Student: The target is a Nudix hydrolase domain-containing protein from Chromobacteriaceae, possibly just one domain of it: MGDRRLAVARFCFPGGQLEEFGQCEAGLPLPAAQRKQRASIVIIENGRLLLMRRVKPGKEYYVLPGGNIKRNETPAMACVRETREETGLNVWLEEGPLCVLESESRTEHVFVAREHRGMLRLGGPELAKLSPDNHYELVWLDAEALAMVKLRPKSLRPHCLARLGAVDGTRA

The starting binder is an antibody Fv, with each chain numbered sequentially: VH: EVQLQQSGPELEKPGASVKISCMASGYTFTNHAINWVKQSNGKSLEWIGNILPGYGVIRYNQKFKDKATLTVDKSSSTAYMQLKSLTSEDSAVYYCARRGNPGLPDDAFQYWGQGTSVTVSS VL: DIVMTQSPATLSVTPGDRVSLSCRASQSVGDFLHWYQQKSHESPRLLIKYASESGIPSRFSGSGSGSDFTLSINSVEPEDVGVYYCQNTNSYVLTFGSGTKLEIK

Here is the predicted structure of the unmutated complex.
Amino acid sequence: MGDRRLAVARFCFPGGQLEEFGQCEAGLPLPAAQRKQRASIVIIENGRLLLMRRVKPGKEYYVLPGGNIKRNETPAMACVRETREETGLNVWLEEGPLCVLESESRTEHVFVAREHRGMLRLGGPELAKLSPDNHYELVWLDAEALAMVKLRPKSLRPHCLARLGAVDGTRA
Amino acid sequence: EVQLQQSGPELEKPGASVKISCMASGYTFTNHAINWVKQSNGKSLEWIGNILPGYGVIRYNQKFKDKATLTVDKSSSTAYMQLKSLTSEDSAVYYCARRGNPGLPDDAFQYWGQGTSVTVSS
Amino acid sequence: DIVMTQSPATLSVTPGDRVSLSCRASQSVGDFLHWYQQKSHESPRLLIKYASESGIPSRFSGSGSGSDFTLSINSVEPEDVGVYYCQNTNSYVLTFGSGTKLEIK
Repeated sequence: MGDRRLAVARFCFPGGQLEEFGQCEAGLPLPAAQRKQRASIVIIENGRLLLMRRVKPGKEYYVLPGGNIKRNETPAMACVRETREETGLNVWLEEGPLCVLESESRTEHVFVAREHRGMLRLGGPELAKLSPDNHYELVWLDAEALAMVKLRPKSLRPHCLARLGAVDGTRA
Repeated sequence: EVQLQQSGPELEKPGASVKISCMASGYTFTNHAINWVKQSNGKSLEWIGNILPGYGVIRYNQKFKDKATLTVDKSSSTAYMQLKSLTSEDSAVYYCARRGNPGLPDDAFQYWGQGTSVTVSS
Repeated sequence: DIVMTQSPATLSVTPGDRVSLSCRASQSVGDFLHWYQQKSHESPRLLIKYASESGIPSRFSGSGSGSDFTLSINSVEPEDVGVYYCQNTNSYVLTFGSGTKLEIK
């Protein structure tokens, strides 16, 4: 009785006291929990977006910094933790995610840094994987470059471009 | 083979508007931003902003955001800059420019239009 | 905005001289600094990318990083007359220096 209702209350509203809201089975959000949950971050500085460039034999592509959400972590908490681990940056997020992207195997929660501080450096598991055949680096791309590169997932591109256009004082 | 061909000289009165064109050829127009640069008094260079035609992403130098409007016509591979509420301070040569390589890392302006002279006189 | 300061404003030289043109940024631009040459009645022309990438022609070279940059011409030729600009691309607003006019005595 309690566990299902508490989970549903988180999705309904602040102060969540409505038993009739559970359009999923009462109290348990199940389908998204089976997909791998990732959190990633949009950090913009000087009109440029921070990305991880990955180069492997025959492949070059770009992803947002981020990683898997651990048990007992909100997506926002995971975003802040993964960002510090991978980039060395401490971030303060805008309220709520920019977008949530679904695929067959993954749910990706994309956040935007309202503010970031610290010294940029490659860290975490990506640092341990560096080799002549497996190159990882942090790069800053402007909108023109972002339009041309292989971004994964591809569905991120319109969201990221909109934020790069908004940096000049226009909110997206 | 990349070419940026700008429209001809403009002579206007204070308070009027003018629209300058920059026709691009020799490359895929939608893949590269068009930058606009003001040259005042034959020397002082100022970046006005840029527009990425394929996605319509626009960046403005804050100084010019209430003066200039950047647009494109993808079907004619032409970028436009409209200057409104003209004053004598708007008298200048205006250039369109493009980066040499849109990939990492090539921020320099390799390609320039020939310039468009705008003269504002009462 | 990052302010780019060039000196001298005008440089009068004799063909064959080795000359240096200064460009200083109000805050670090890393190596995101480019040099342009503008001859009379022409558009600017890119000379040097990223502070020190090879210039064409090879008598042009660049040095510096951060906030202090130099364009060098190791043997000035008469066709080098014009105005030389530095450009910062390490900020949201791209900024140019005030220019150095190179003249032949």

How does it sit?

Tutor: The structures and binding effects here are all computed predictions rather than measurements. Heavy N31, A33, L52, Y55, V57 and P102 cover a helical patch made of the target's A143, E144, A147, M148, R157 and L161. Heavy R99 forms salt bridges with the target's D142 and E144, and heavy D107 pairs with its R48. The light chain's third loop lies against the target's N46, G47 and R48, with light Y92 also reaching V167 and D168.

Student: The first candidate has Y to F at heavy position 55 and N to K at heavy 101. Is it better, worse or the same?

Tutor: Better, in the prediction, so it becomes the incumbent, the design to beat. Heavy F55 rests on the target's A147, R157 and L161 as the tyrosine did, suggesting that this largely nonpolar patch needs no hydroxyl. Heavy 101 makes no lasting contact either way, and light Y92 loses touch with V167. These contacts don't explain the gain.

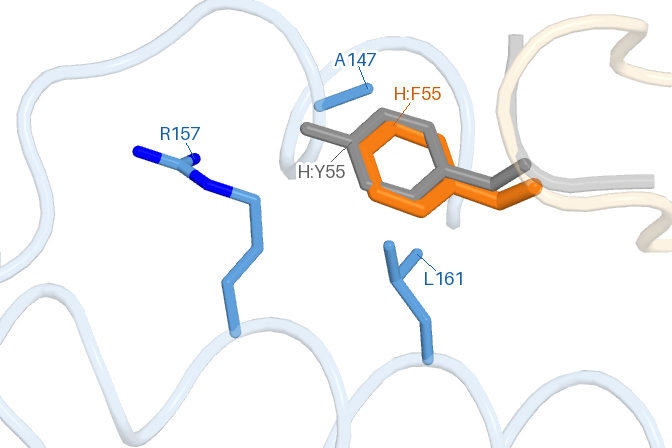
Heavy Y to F at 55 beside the target's A147, R157 and L161, with the old side chain gray, the new one orange and target residues blue. Dashes in these pictures mark polar contacts in a single prediction; the text goes by what most predictions agree on, which may be fewer bonds.

Student: What about N to Q at light 90 with S to D at light 91: help or hindrance?

Tutor: A major predicted hindrance. Light N90 hydrogen-bonds to the target's R48 and S91 grazes it, but the candidate has no reliable placement. An acid near arginine sounds attractive, yet the target's E45 is in that region too and might repel it. Either mutation could be responsible.

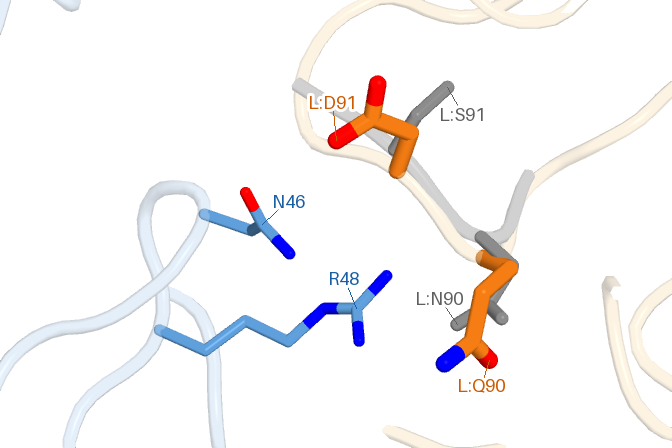
Light N to Q at 90 and S to D at 91, laid onto the earlier pose near the target's N46 and R48.

Student: Is a candidate with A to R at heavy 33 and F to W at heavy 55 stronger or weaker?

Tutor: Far weaker, as modelled, with no convincing pose. Heavy A33 sits against the target's E144 and hydrogen-bonds to it through the backbone, while F55 lies on the helical patch. Both replacements are larger, so crowding is plausible, even though arginine complements the charge of E144.

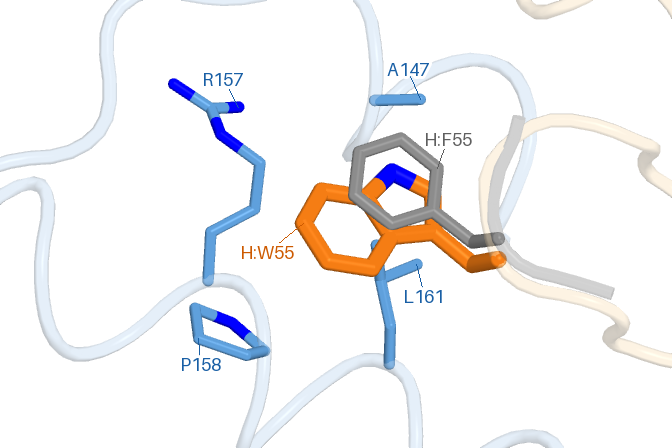
Heavy F to W at 55 with the target's A147, R157, P158 and L161.

Student: Is T to A at heavy 30 with N to Y at light 90 bad news?

Tutor: No, it's good news for predicted binding, and this is the new incumbent. Light N90 bonded to the target's R48; Y90 bonds to it through the backbone and adds a hydrogen bond to E45. That longer reach may help, though heavy 30, which has no steady contact before or after, could also contribute.

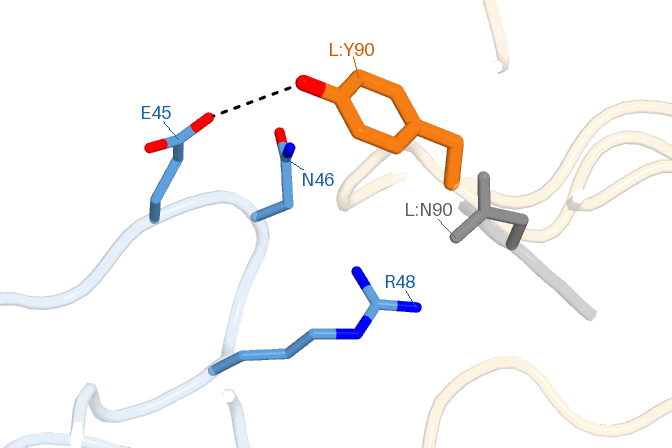
Light N to Y at 90 near the target's E45, N46 and R48.

Student: Should I to F at heavy 58 with R to A at heavy 59 bind worse than the incumbent?

Tutor: Yes, it is expected to bind much worse, and its position becomes uncertain. Heavy I58 only brushes the target's G165, and R59 its N46 and D142. Such faint contacts explain little, although losing a positive charge near D142 might matter.

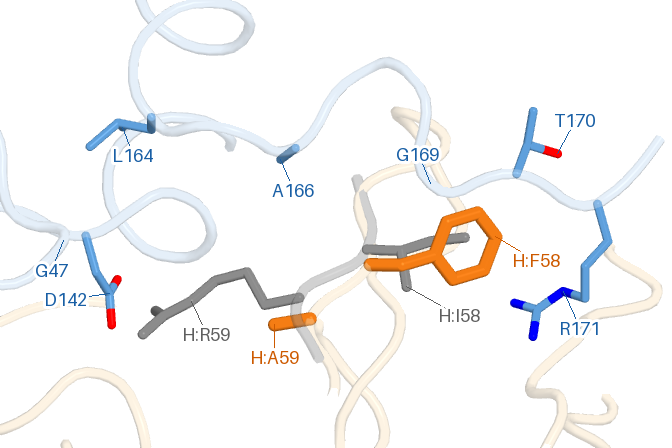
Heavy I to F at 58 and R to A at 59 with the target's G47, D142, L164, A166, G169, T170 and R171.

Student: How does R to F at heavy 59 with R to S at heavy 99 look?

Tutor: Poor: predicted binding deteriorates sharply, and no dependable pose emerges. Heavy R99 had a salt bridge to the target's D142, with R59 at that residue's edge. Neither replacement is charged, so the acid presumably goes without a partner.

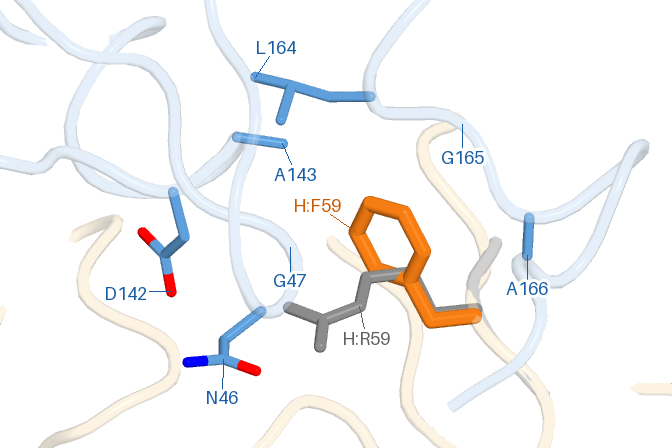
Heavy R to F at 59, overlaid on the earlier pose with the target's N46, G47, D142, A143, L164, G165 and A166.

Student: Is I to L at heavy 58 with R to E at heavy 59 better, worse or the same?

Tutor: Far worse by prediction, with no settled placement. Leucine is a mild change beside the target's G165, whereas glutamate reverses the charge near D142. I suspect the loss of heavy R59, but it never changes alone.

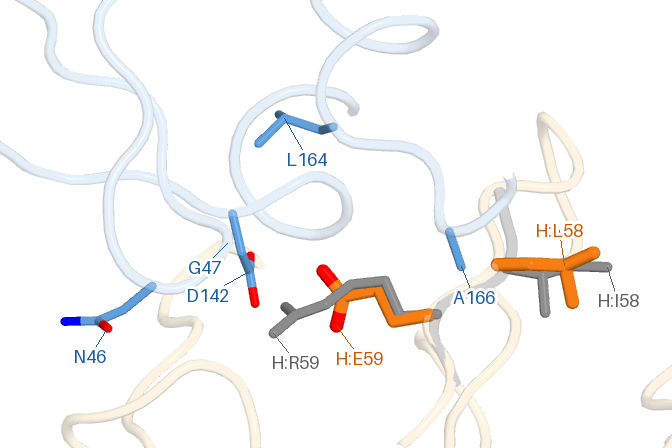
Heavy I to L at 58 and R to E at 59, set on the earlier pose near the target's N46, G47, D142, L164 and A166.

Student: And R to N at heavy 99 by itself: help or hindrance?

Tutor: A severe hindrance, as computed. The salt bridge to the target's D142 is gone, and so is any trustworthy pose. Asparagine is polar but short and neutral, which suggests this site needs arginine's charge, its reach, or both.

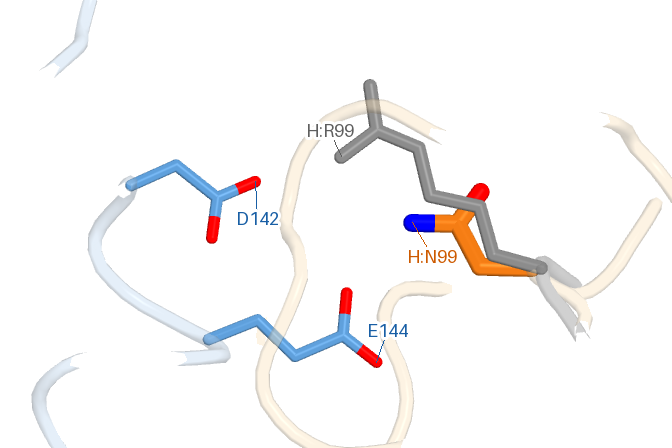
Heavy R to N at 99, placed on the earlier pose beside the target's D142 and E144.

Student: Does G to L at heavy 103 make a stronger or weaker binder?

Tutor: A stronger one in the prediction, and it takes over as incumbent. The glycine skims the target's L141 and A145; leucine also reaches M148 and V149. The contacts remain light, but all these neighbors are nonpolar, so covering them probably accounts for the gain.

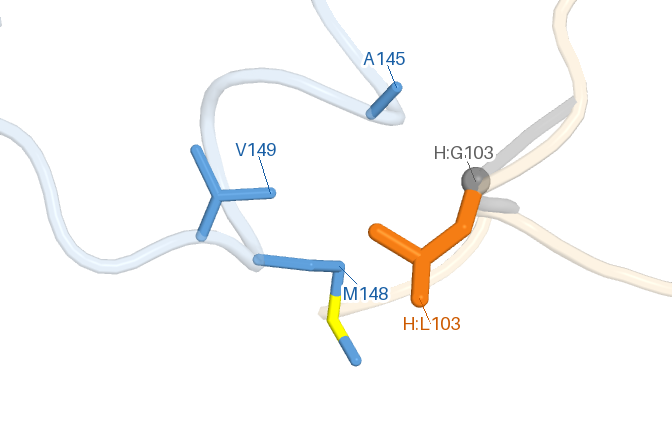
Heavy G to L at 103 beside the target's A145, M148 and V149.

Student: Is N to S at heavy 31 with Y to V at light 92 bad news?

Tutor: Yes, very bad news for predicted binding. Heavy 31 still rests on the target's M148. Light Y92, however, spanned N46, G47 and V167 through G169, bonding to the backbone of V167, while valine holds only N46. Heavy V57 also leaves A143. New contacts, including heavy L103 settling on A145, evidently don't compensate, and the lost ring is the likelier cause.

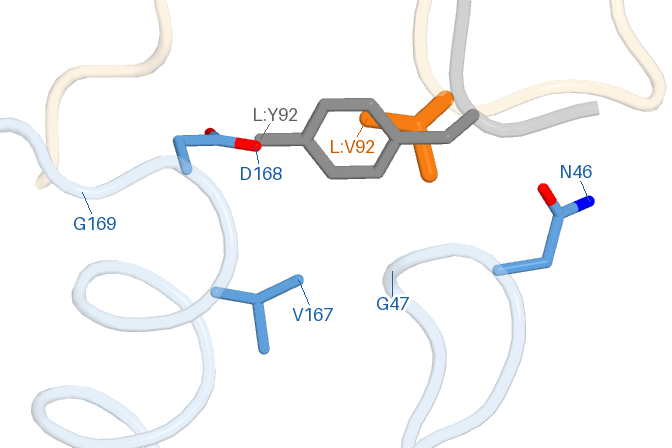
Light Y to V at 92 with the target's N46, G47, V167, D168 and G169.

Student: Should I to T at heavy 58 with Y to D at light 92 bind worse?

Tutor: Yes, far worse is the prediction, and the candidate can't be placed reliably. Aspartate replaces a broad ring with a small acid near the target's D168, which may cost packing and add repulsion. Heavy 58, which was just grazing G165, may share the blame.

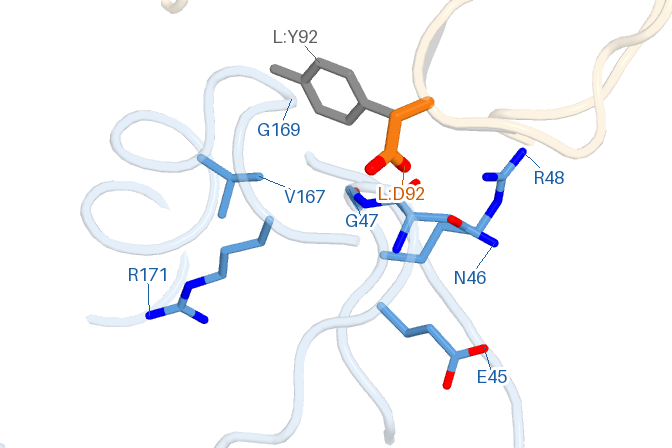
Light Y to D at 92, superposed on the earlier pose with the target's E45, N46, G47, R48, V167, G169 and R171.

Student: How does R to S at heavy 99 with S to G at light 91 look?

Tutor: Poor, with a steep fall in modelled binding and no credible pose. In the incumbent, heavy R99 pairs with both D142 and E144 of the target, while light S91 only skims N46 and R48. Given the asparagine result, losing the arginine is probably enough.

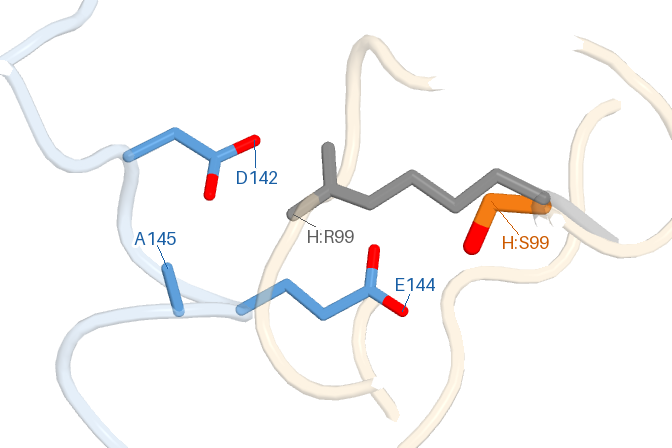
Heavy R to S at 99, laid over the earlier pose near the target's D142, E144 and A145.

Student: Is N to K at heavy 31 better, worse or the same?

Tutor: About the same, as predicted, so the incumbent stays. Lysine leans on the target's M148 just as asparagine and serine do. That tolerance makes light 92 more suspect in the candidate that changed both positions.

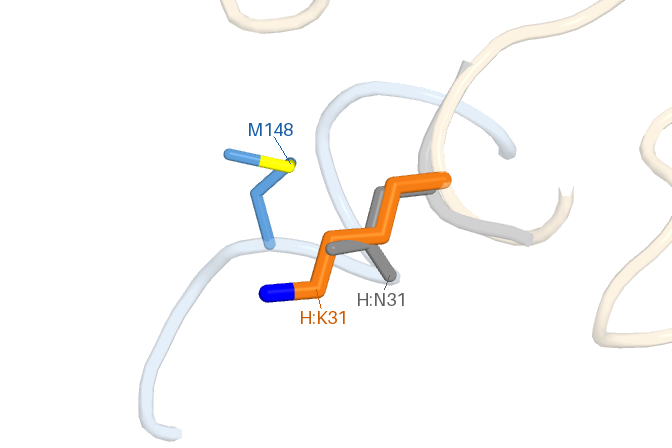
Heavy N to K at 31 against the target's M148.

Student: What is the verdict on H to N at heavy 32 with Y to N at light 92?

Tutor: A large predicted hindrance. Heavy 32 grazes the target's E144 either way, but light N92 gives up the tyrosine's broad packing and only brushes N46 and G47. The binder shifts: heavy D107 gains a salt bridge to R48, while heavy V57 loses A143 and heavy P102 loses E144 and its backbone bond to A145. The ring may help hold the whole pose, though the mutations aren't separated.

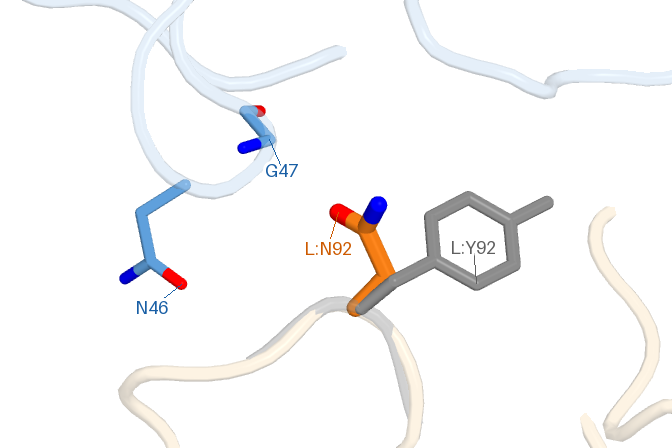
Light Y to N at 92 near the target's N46 and G47, with the old binder laid onto the new pose.

Student: Is a candidate with V to I at light 29 and F to K at light 32 stronger or weaker?

Tutor: Stronger, by computation, and it becomes the incumbent. Neither position in this first light-chain loop touches the target consistently, before or after, so the contacts leave the gain unexplained.

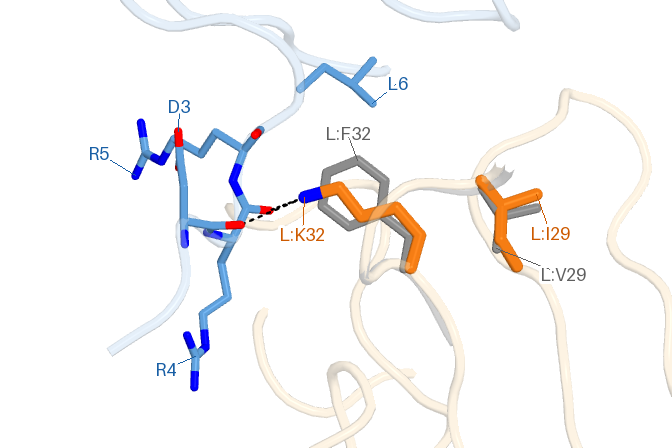
Light V to I at 29 and F to K at 32 with the target's D3, R4, R5 and L6, the old binder laid onto the new pose.

Student: Is Y to F at light 92 bad news?

Tutor: No, neither good nor bad for predicted binding, and the incumbent keeps its tyrosine. Here both rings lie on the target's N46 and G47. Since valine, aspartate and asparagine all appear in much poorer candidates, the ring seems to matter more than the hydroxyl.

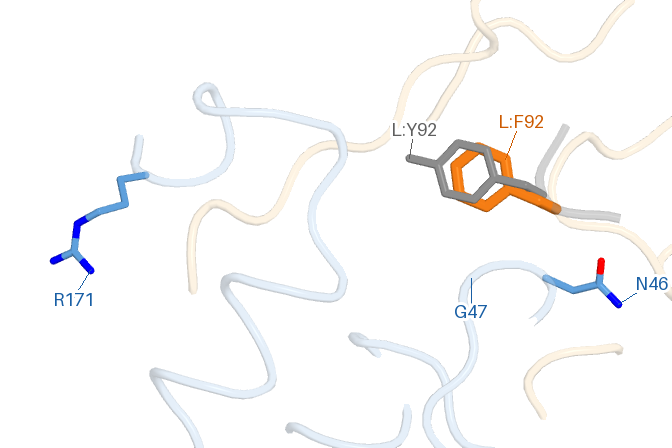
Light Y to F at 92 with the target's N46, G47 and R171.

Student: Which design comes out best overall?

Tutor: The incumbent, which is predicted to bind far better than the start, with a confidently modelled interface. Its heavy chain carries T to A at 30, Y to F at 55, N to K at 101 and G to L at 103. Its light chain carries V to I at 29, F to K at 32 and N to Y at 90.

Its sequence is: VH: EVQLQQSGPELEKPGASVKISCMASGYTFANHAINWVKQSNGKSLEWIGNILPGFGVIRYNQKFKDKATLTVDKSSSTAYMQLKSLTSEDSAVYYCARRGKPLLPDDAFQYWGQGTSVTVSS VL: DIVMTQSPATLSVTPGDRVSLSCRASQSIGDKLHWYQQKSHESPRLLIKYASESGIPSRFSGSGSGSDFTLSINSVEPEDVGVYYCQNTYSYVLTFGSGTKLEIK

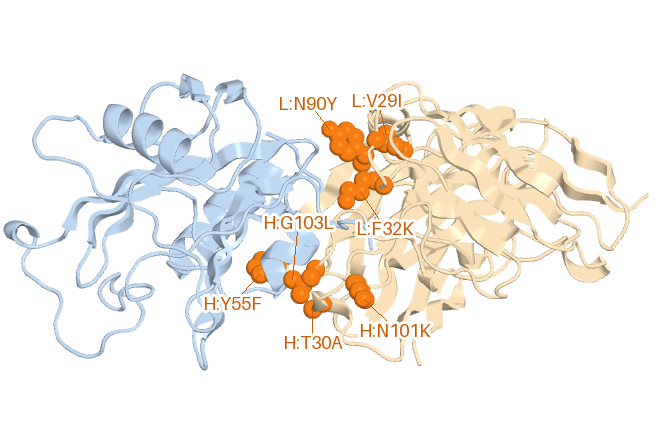
The final complex, with the target pale blue, the binder pale orange and the side chains that differ from the start as orange spheres.

Student: So what does this target want from a binder?

Tutor: The predictions favor arginine at heavy 99 against the target's D142 and E144, surrounded by nonpolar cover for the helices. That means heavy A33 and L52 at E144, F55 and V57 around L161, P102 on M148 and leucine at 103 on A145. Heavy P105 adds packing on R48, L141 and D142, and the backbone of heavy I58 bonds to A166.

On the light chain, they favor an aromatic ring at 92 over N46 and G47, with T89 and Y90 offering backbone hydrogen bonds to R48. Heavy 31 appears to have some freedom.

The clearest thing to avoid is a short, neutral residue at heavy 99. On evidence from paired mutations only, the predictions also discourage replacing heavy I58 or R59, enlarging heavy 33 and 55 together, combining glutamine at light 90 with aspartate at 91, and shrinking light 92.